User: What is the target, and where is the site? These are the sequences.

Target: MPNIVSAKKRVQVAKIKTLRNNMIRSSYKSAIRKFEEALLTKDLNLVETNFKNAISKIDKAKSKGVLKANTAARKKATLARKLNNNAK

Starting nanobody: QVQLQESGGGLVQPGGSLRLSCAASGFTLTTGAMRWYRQAPGEEREFVAFIFLLTGRTNYADSVKGRFTISRDNGKNTLYLQMNSLKPEDTAVYFCVAALPGGGDSWGQGTQVTVSS

Here is the predicted structure of the unmutated complex.
Amino acid sequence: MPNIVSAKKRVQVAKIKTLRNNMIRSSYKSAIRKFEEALLTKDLNLVETNFKNAISKIDKAKSKGVLKANTAARKKATLARKLNNNAK
Amino acid sequence: QVQLQESGGGLVQPGGSLRLSCAASGFTLTTGAMRWYRQAPGEEREFVAFIFLLTGRTNYADSVKGRFTISRDNGKNTLYLQMNSLKPEDTAVYFCVAALPGGGDSWGQGTQVTVSS
Repeated sequence: MPNIVSAKKRVQVAKIKTLRNNMIRSSYKSAIRKFEEALLTKDLNLVETNFKNAISKIDKAKSKGVLKANTAARKKATLARKLNNNAK
Repeated sequence: QVQLQESGGGLVQPGGSLRLSCAASGFTLTTGAMRWYRQAPGEEREFVAFIFLLTGRTNYADSVKGRFTISRDNGKNTLYLQMNSLKPEDTAVYFCVAALPGGGDSWGQGTQVTVSS
């Protein structure tokens, strides 16, 4: 029965990794949404705070392999453009 | 309450340098944007530069890029504008502007910069 136990262990490990990756995706998507909502408030303090948090979550997703480097760079560039336009 | 006091303006020859200061009181500069604007006689206010206080991100008007540097002293609650290679076109009243928590802006009274031979 060793093969049955090993197969169940592999399924459990795969489930844990999938759950972690989904949490990382949810984290950066939520941070981006909060930043975009802050842009509507005209509160530059809230906007900058949420910008920094969104950048951090995107960078974490990149380092964990959830986002490719080019995708992470594009997402950050979009946020930076919105930040700069809002500050003027 | 929230107050901004500019200083460091004056008369300078073309090609000269000045460093403007903006001392903040009534709040601590930790997040949001600090900006410099300028206004020449008979003209509308013109954006010069900003700095985001938490991230350190900066931006400049095209007319001042490479000549002006915005910065902040963390220990003194003070914003700076280093102005190099000054031109007659830089003559204006310079205003410091702080983004307030919860929205809105606080403006200083301005400091005159005159660039003339």

Advisor: The target is small ribosomal subunit protein bS20 from a Clostridiales bacterium. The site covers two helical stretches and their adjoining loops, Lys42 to Lys52 and Ala80 to Lys88. Nanobody numbering is sequential along the chain. All structures here, and all gains, losses and ties, are computed estimates rather than measurements.

User: How does the first step, N59W in CDR2, change binding?

Advisor: It erodes predicted binding, so the starting design remains the current lead. Neither version has a reliable placement on the target, so contacts cannot explain the difference.

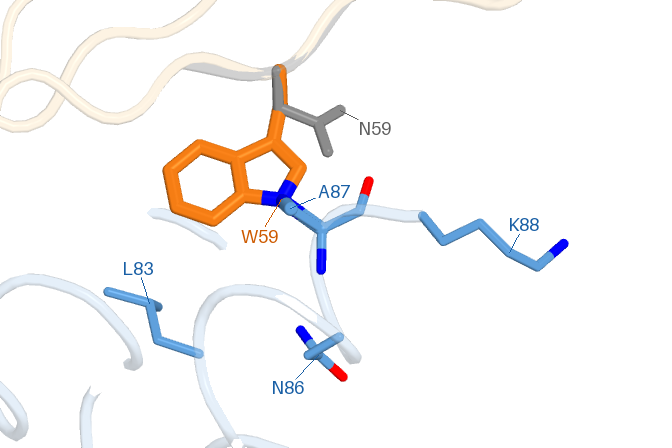
N59W near target Leu83, Asn86, Ala87 and Lys88, with the old binder overlaid on the new pose, the old side chain gray, the new one orange and target residues blue. Each close-up shows one of several predicted models, with close polar atoms joined by dashes; a bond that most other predictions lack is treated as absent in the text.

User: How does L100I in CDR3 fare against the current lead?

Advisor: It fares better in the predictions and becomes the current lead. The nanobody now has a credible pose, though its Ile100 only grazes target Asp43 and Asn45. Isoleucine branches closer to the backbone than leucine, so it may help by shaping the loop.

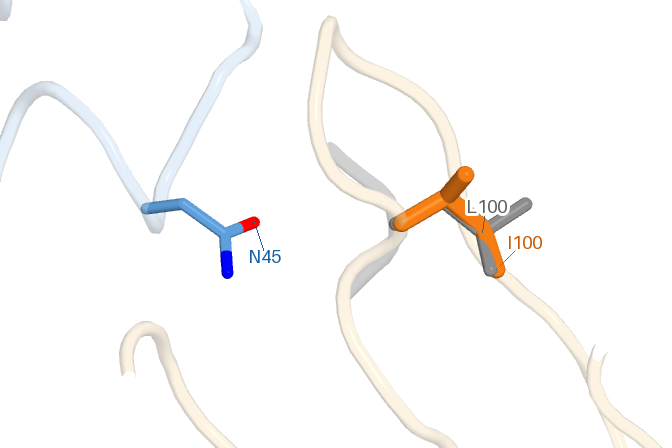
L100I beside target Asn45.

User: Is T31R in CDR1 expected to keep, gain or lose binding?

Advisor: It is likely to lose a great deal and is dropped. The binder's Thr31 rests against target Asn45 and hydrogen-bonds to it, including through backbone. With arginine, no dependable pose remains. A long, charged side chain may not fit where the compact threonine does.

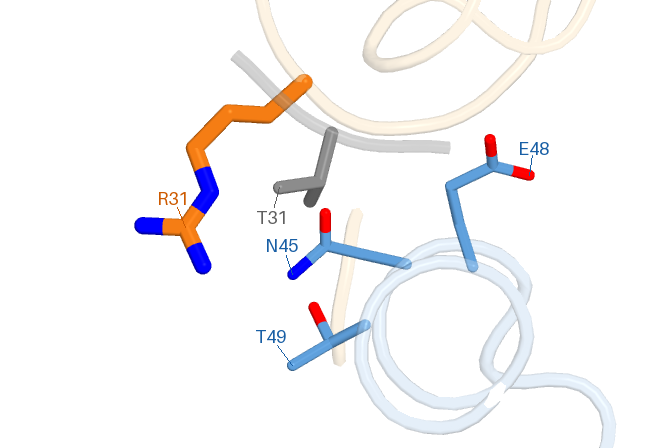
T31R with target Asn45, Glu48 and Thr49.

User: Which way does binding move with A99S in CDR3?

Advisor: The prediction shows no real movement, and the current lead stays. Serine keeps alanine's packing against target Leu44 and adds a hydrogen bond to target Asn45. Other contacts come and go, with binder Phe50 leaving target Asn84, for example, and the changes seem to cancel.

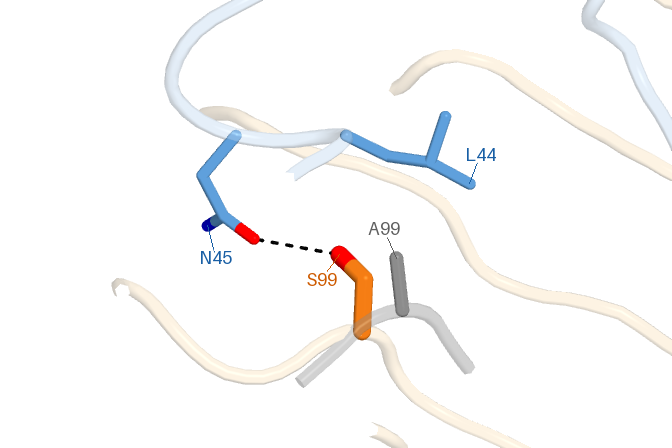
A99S with target Leu44 and Asn45.

User: What does T55V in CDR2 do to binding?

Advisor: It boosts predicted binding greatly and joins L100I in the current lead. Valine has threonine's shape, with a methyl replacing the hydroxyl. It gives up a side-chain hydrogen bond to target Glu48 but keeps the backbone bond and packing there, and shifts its other contact from target Lys52 to Phe51. That aromatic neighbor probably suits a nonpolar group better. Elsewhere, binder Ala33 reaches target Leu44 and binder Arg35 engages target Lys88, while binder Thr31 leaves target Asn45.

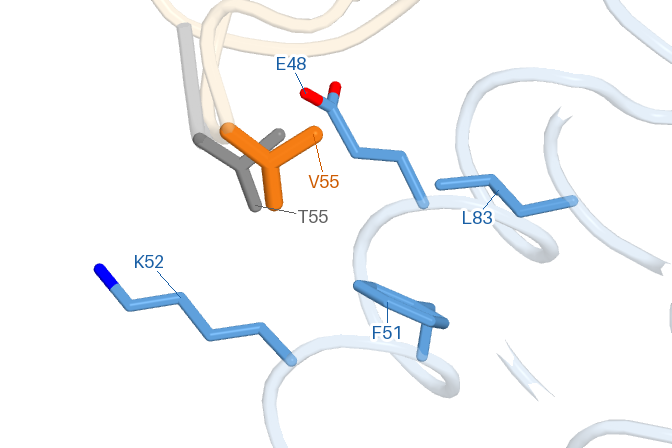
T55V with target Glu48, Phe51, Lys52 and Leu83.

User: How do F52L and R57I in CDR2, with A99S and D105E in CDR3, compare with the current lead?

Advisor: They are predicted to fare far worse and are discarded. The binder's Phe52 spans target Glu48, Leu83 and Ala87, whereas leucine reaches only Leu83. Binder Ile57 meets target Phe51, Ser99 bonds to target Asn45, and position 105 makes no lasting contact either way. Losing the ring is a plausible cause, but this step cannot separate the mutations.

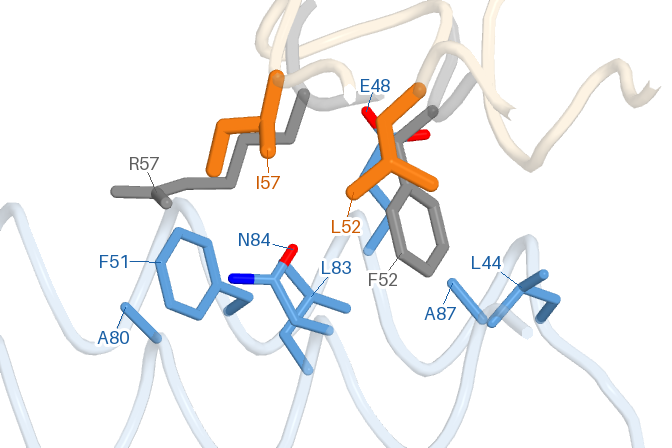
F52L and R57I with target Leu44, Glu48, Phe51, Ala80, Leu83, Asn84 and Ala87.

User: Should L53K in CDR2 keep, gain or lose binding?

Advisor: It is likely to lose binding and is not kept. The binder's Leu53 makes a backbone hydrogen bond to target Glu48, while lysine merely brushes that residue and forms no salt bridge. Binder Ala33 and Arg35 also lose target Leu44 and Lys88, respectively, suggesting a shifted fit.

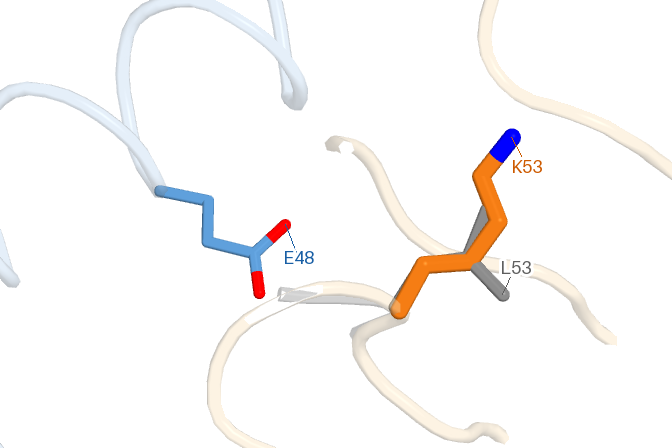
L53K beside target Glu48.

User: In which direction does F50V in CDR2 take binding?

Advisor: Downward, by prediction, so phenylalanine stays. The binder's Phe50 lies against target Leu44, Ala87 and Lys88, and valine retains only Ala87. It is probably too short to cover that surface.

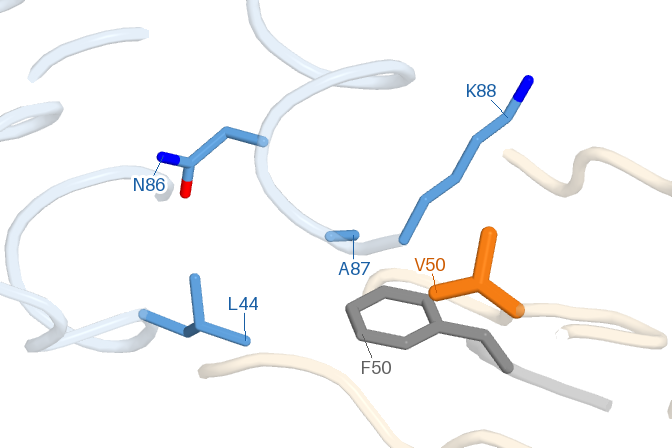
F50V with target Leu44, Asn86, Ala87 and Lys88.

User: How does R57M in CDR2 change binding?

Advisor: It leaves predicted binding about as is and is not adopted. Arginine only skims target Phe51, Ala80, Leu83 and Asn84, while the flexible, nonpolar methionine settles against the last three. Losses elsewhere may offset this, as binder Phe50 comes away from target Leu44.

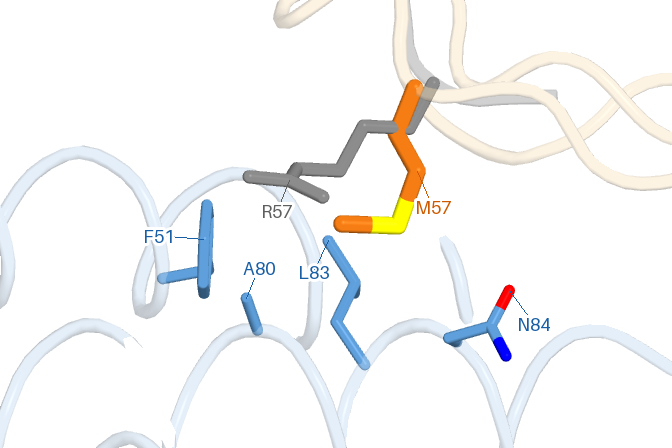
R57M with target Phe51, Ala80, Leu83 and Asn84.

User: How does a variant with A33V and R35G in CDR1, plus F50W and R57I in CDR2, fare?

Advisor: Far worse than the current lead in the predictions, and it is set aside. Binder Ala33, Arg35 and Phe50 together cover target Leu44, Ala87 and Lys88 beforehand, and the variant has no trustworthy pose. Added bulk or the missing arginine at 35 could be responsible, but no mutation is isolated.

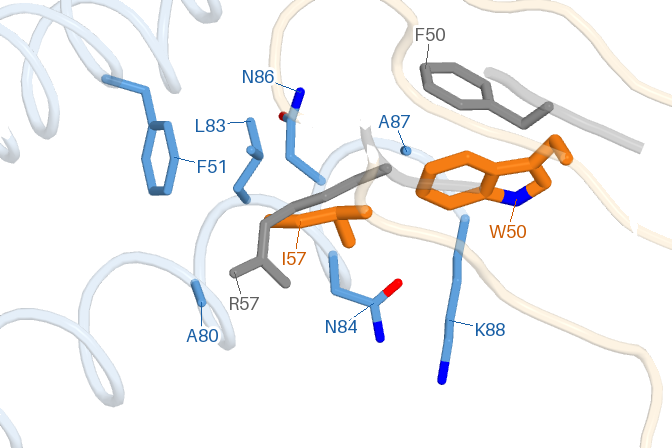
F50W and R57I with target Phe51, Ala80, Leu83, Asn84, Asn86, Ala87 and Lys88.

User: Are F50L, F52I and L54P in CDR2, with A99L in CDR3, expected to keep, gain or lose binding?

Advisor: They are likely to lose heavily, and none is carried forward. No convincing pose survives. Both binder rings disappear, and a larger residue replaces Ala99 beside target Leu44. Binder Leu54 normally contacts target Glu48 and Lys52, with a backbone hydrogen bond to Glu48 that proline, lacking an amide hydrogen, cannot donate. Any of these could contribute.

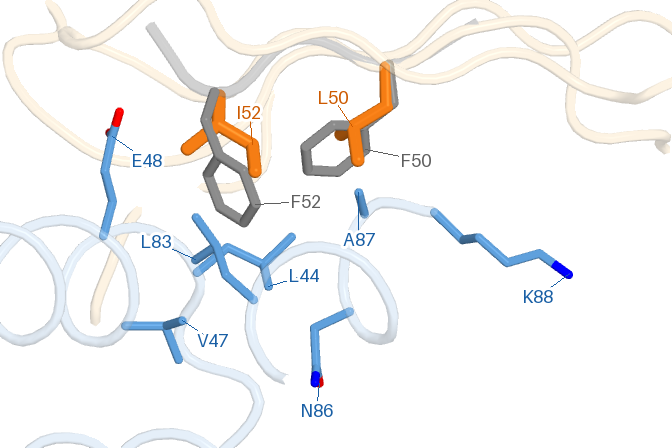
F52I and F50L overlaid on the earlier design's pose, with target Leu44, Val47, Glu48, Leu83, Asn86, Ala87 and Lys88.

User: Which way does binding go with R57M, T58Q and N59G in CDR2, plus A99S in CDR3?

Advisor: Upward: predicted binding improves, and all four enter the current lead. Binder Met57 nestles against target Ala80, Leu83 and Asn84, and binder Ser99 bonds to target Asn45. Binder Gln58 and Gly59 lightly touch target Asn84, and position 59 loses its bond to the target's Ala87 backbone. Binder Thr31 regains its bonds to target Asn45, while Arg35 releases target Lys88. R57M and A99S are each neutral alone, the latter on an earlier lead, so the gain may come from the other mutations or from the combination.

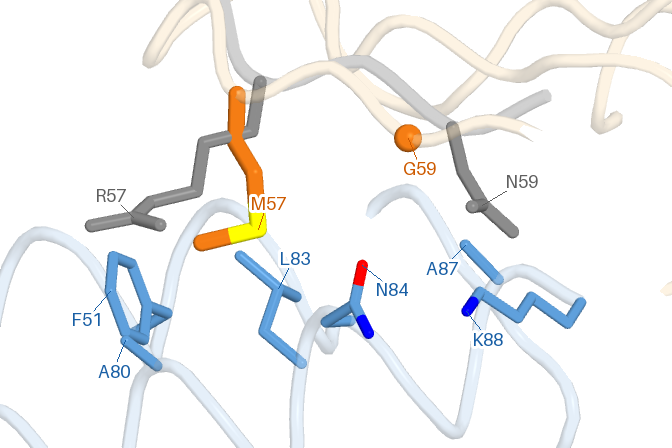
R57M and N59G with target Phe51, Ala80, Leu83, Asn84, Ala87 and Lys88.

User: What does F52G in CDR2 do to binding?

Advisor: It erodes predicted binding severely and is rejected. Glycine removes the ring lying across target Glu48, Leu83 and Ala87, and the placement becomes unreliable. This side chain appears to anchor the nanobody across both helices.

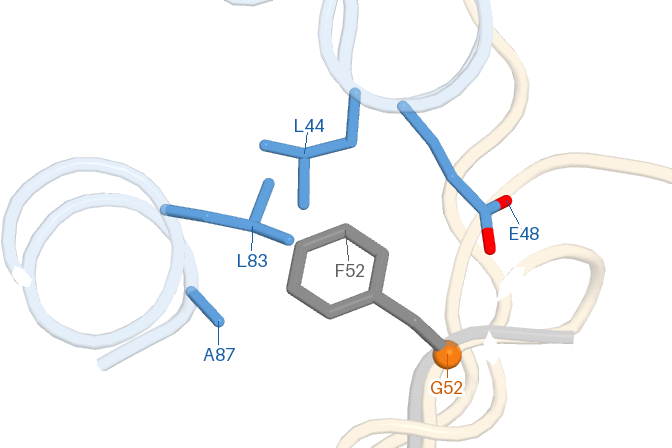
F52G overlaid on the earlier design's pose, with target Leu44, Glu48, Leu83 and Ala87.

User: How does F52V, at the same position, compare with the current lead?

Advisor: It is predicted to fare far worse, so Phe52 stays. Valine is hydrophobic, yet it also yields no dependable pose. Bridging target Glu48, Leu83 and Ala87 seems to take the ring's reach and flat face.

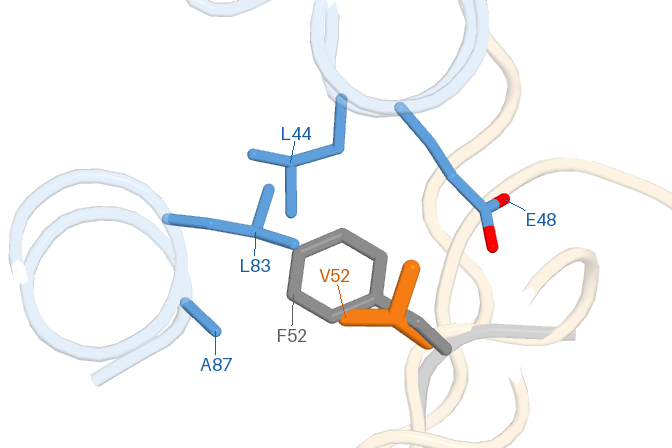
F52V overlaid on the earlier design's pose, with target Leu44, Glu48, Leu83 and Ala87.

User: Is A33V in CDR1 expected to keep, gain or lose binding on its own?

Advisor: It is likely to keep it, and the current lead is unchanged. Valine turns alanine's faint contact with target Leu44 into proper packing, but binder Phe50 loses target Lys88. The extra bulk seems tolerated without a net benefit.

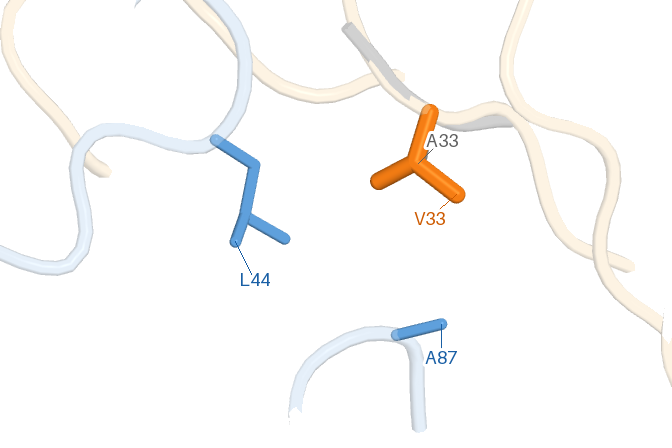
A33V with target Leu44 and Ala87.

User: In which direction does L53R in CDR2 move binding?

Advisor: Sharply downward in the predictions, so leucine is retained. The backbone hydrogen bond to target Glu48 persists, and the contacts do not explain the drop. Since lysine also loses here, a long, positive side chain may be unwelcome against this lysine-rich target.

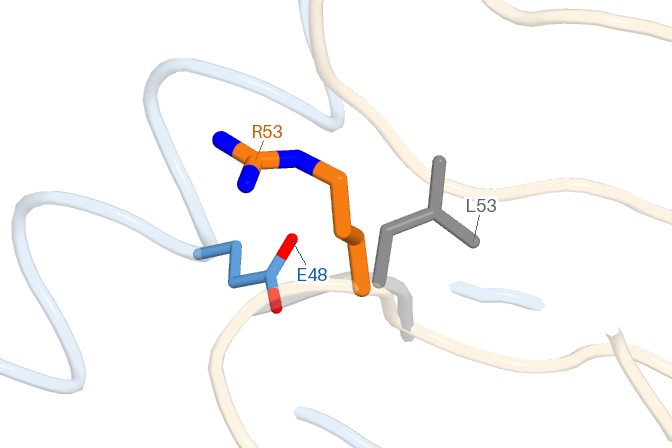
L53R beside target Glu48.

User: Which design is best overall?

Advisor: The one carrying T55V, R57M, T58Q, N59G, A99S and L100I. Its predicted binding is far better than the start's, with moderate confidence in the interface.

Final nanobody: QVQLQESGGGLVQPGGSLRLSCAASGFTLTTGAMRWYRQAPGEEREFVAFIFLLVGMQGYADSVKGRFTISRDNGKNTLYLQMNSLKPEDTAVYFCVASIPGGGDSWGQGTQVTVSS

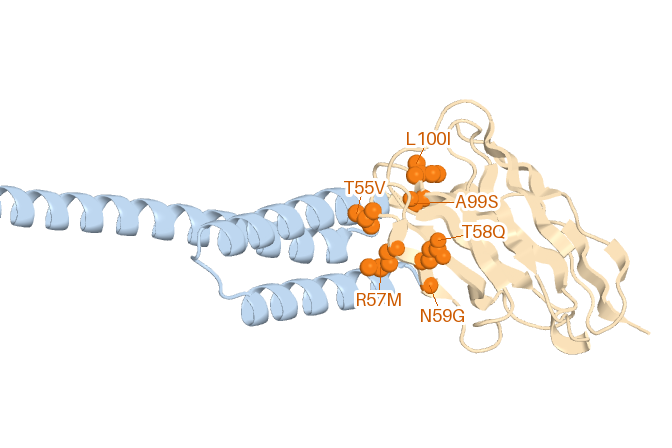
The whole final complex, with the target pale blue, the binder pale orange and side chains that differ from the start as orange spheres.

User: What does this target want from a binder?

Advisor: The predictions favor a largely nonpolar CDR2. Binder Phe52 bridges target Glu48, Leu83 and Ala87, and binder Phe50 covers target Asn84, Ala87 and Lys88, with framework Phe47 also against Lys88. Valine is preferred to threonine at binder position 55, beside target Phe51. Methionine at 57 fits against target Ala80, Leu83 and Asn84, though it brings no gain alone.

Target Glu48 is held by backbone hydrogen bonds from binder Gly32, Leu53, Leu54 and Val55, so loop shape probably matters there. The small, polar binder residues Thr31 and Ser99 bond to target Asn45. In CDR3, Pro101 rests on that same asparagine, Gly102 makes a backbone bond to target Asp43, and isoleucine is favored over leucine at 100.

The predictions argue against shrinking the binder's rings at 50 or 52, placing arginine at 31, or placing lysine or arginine at 53, even with an acidic target residue close by.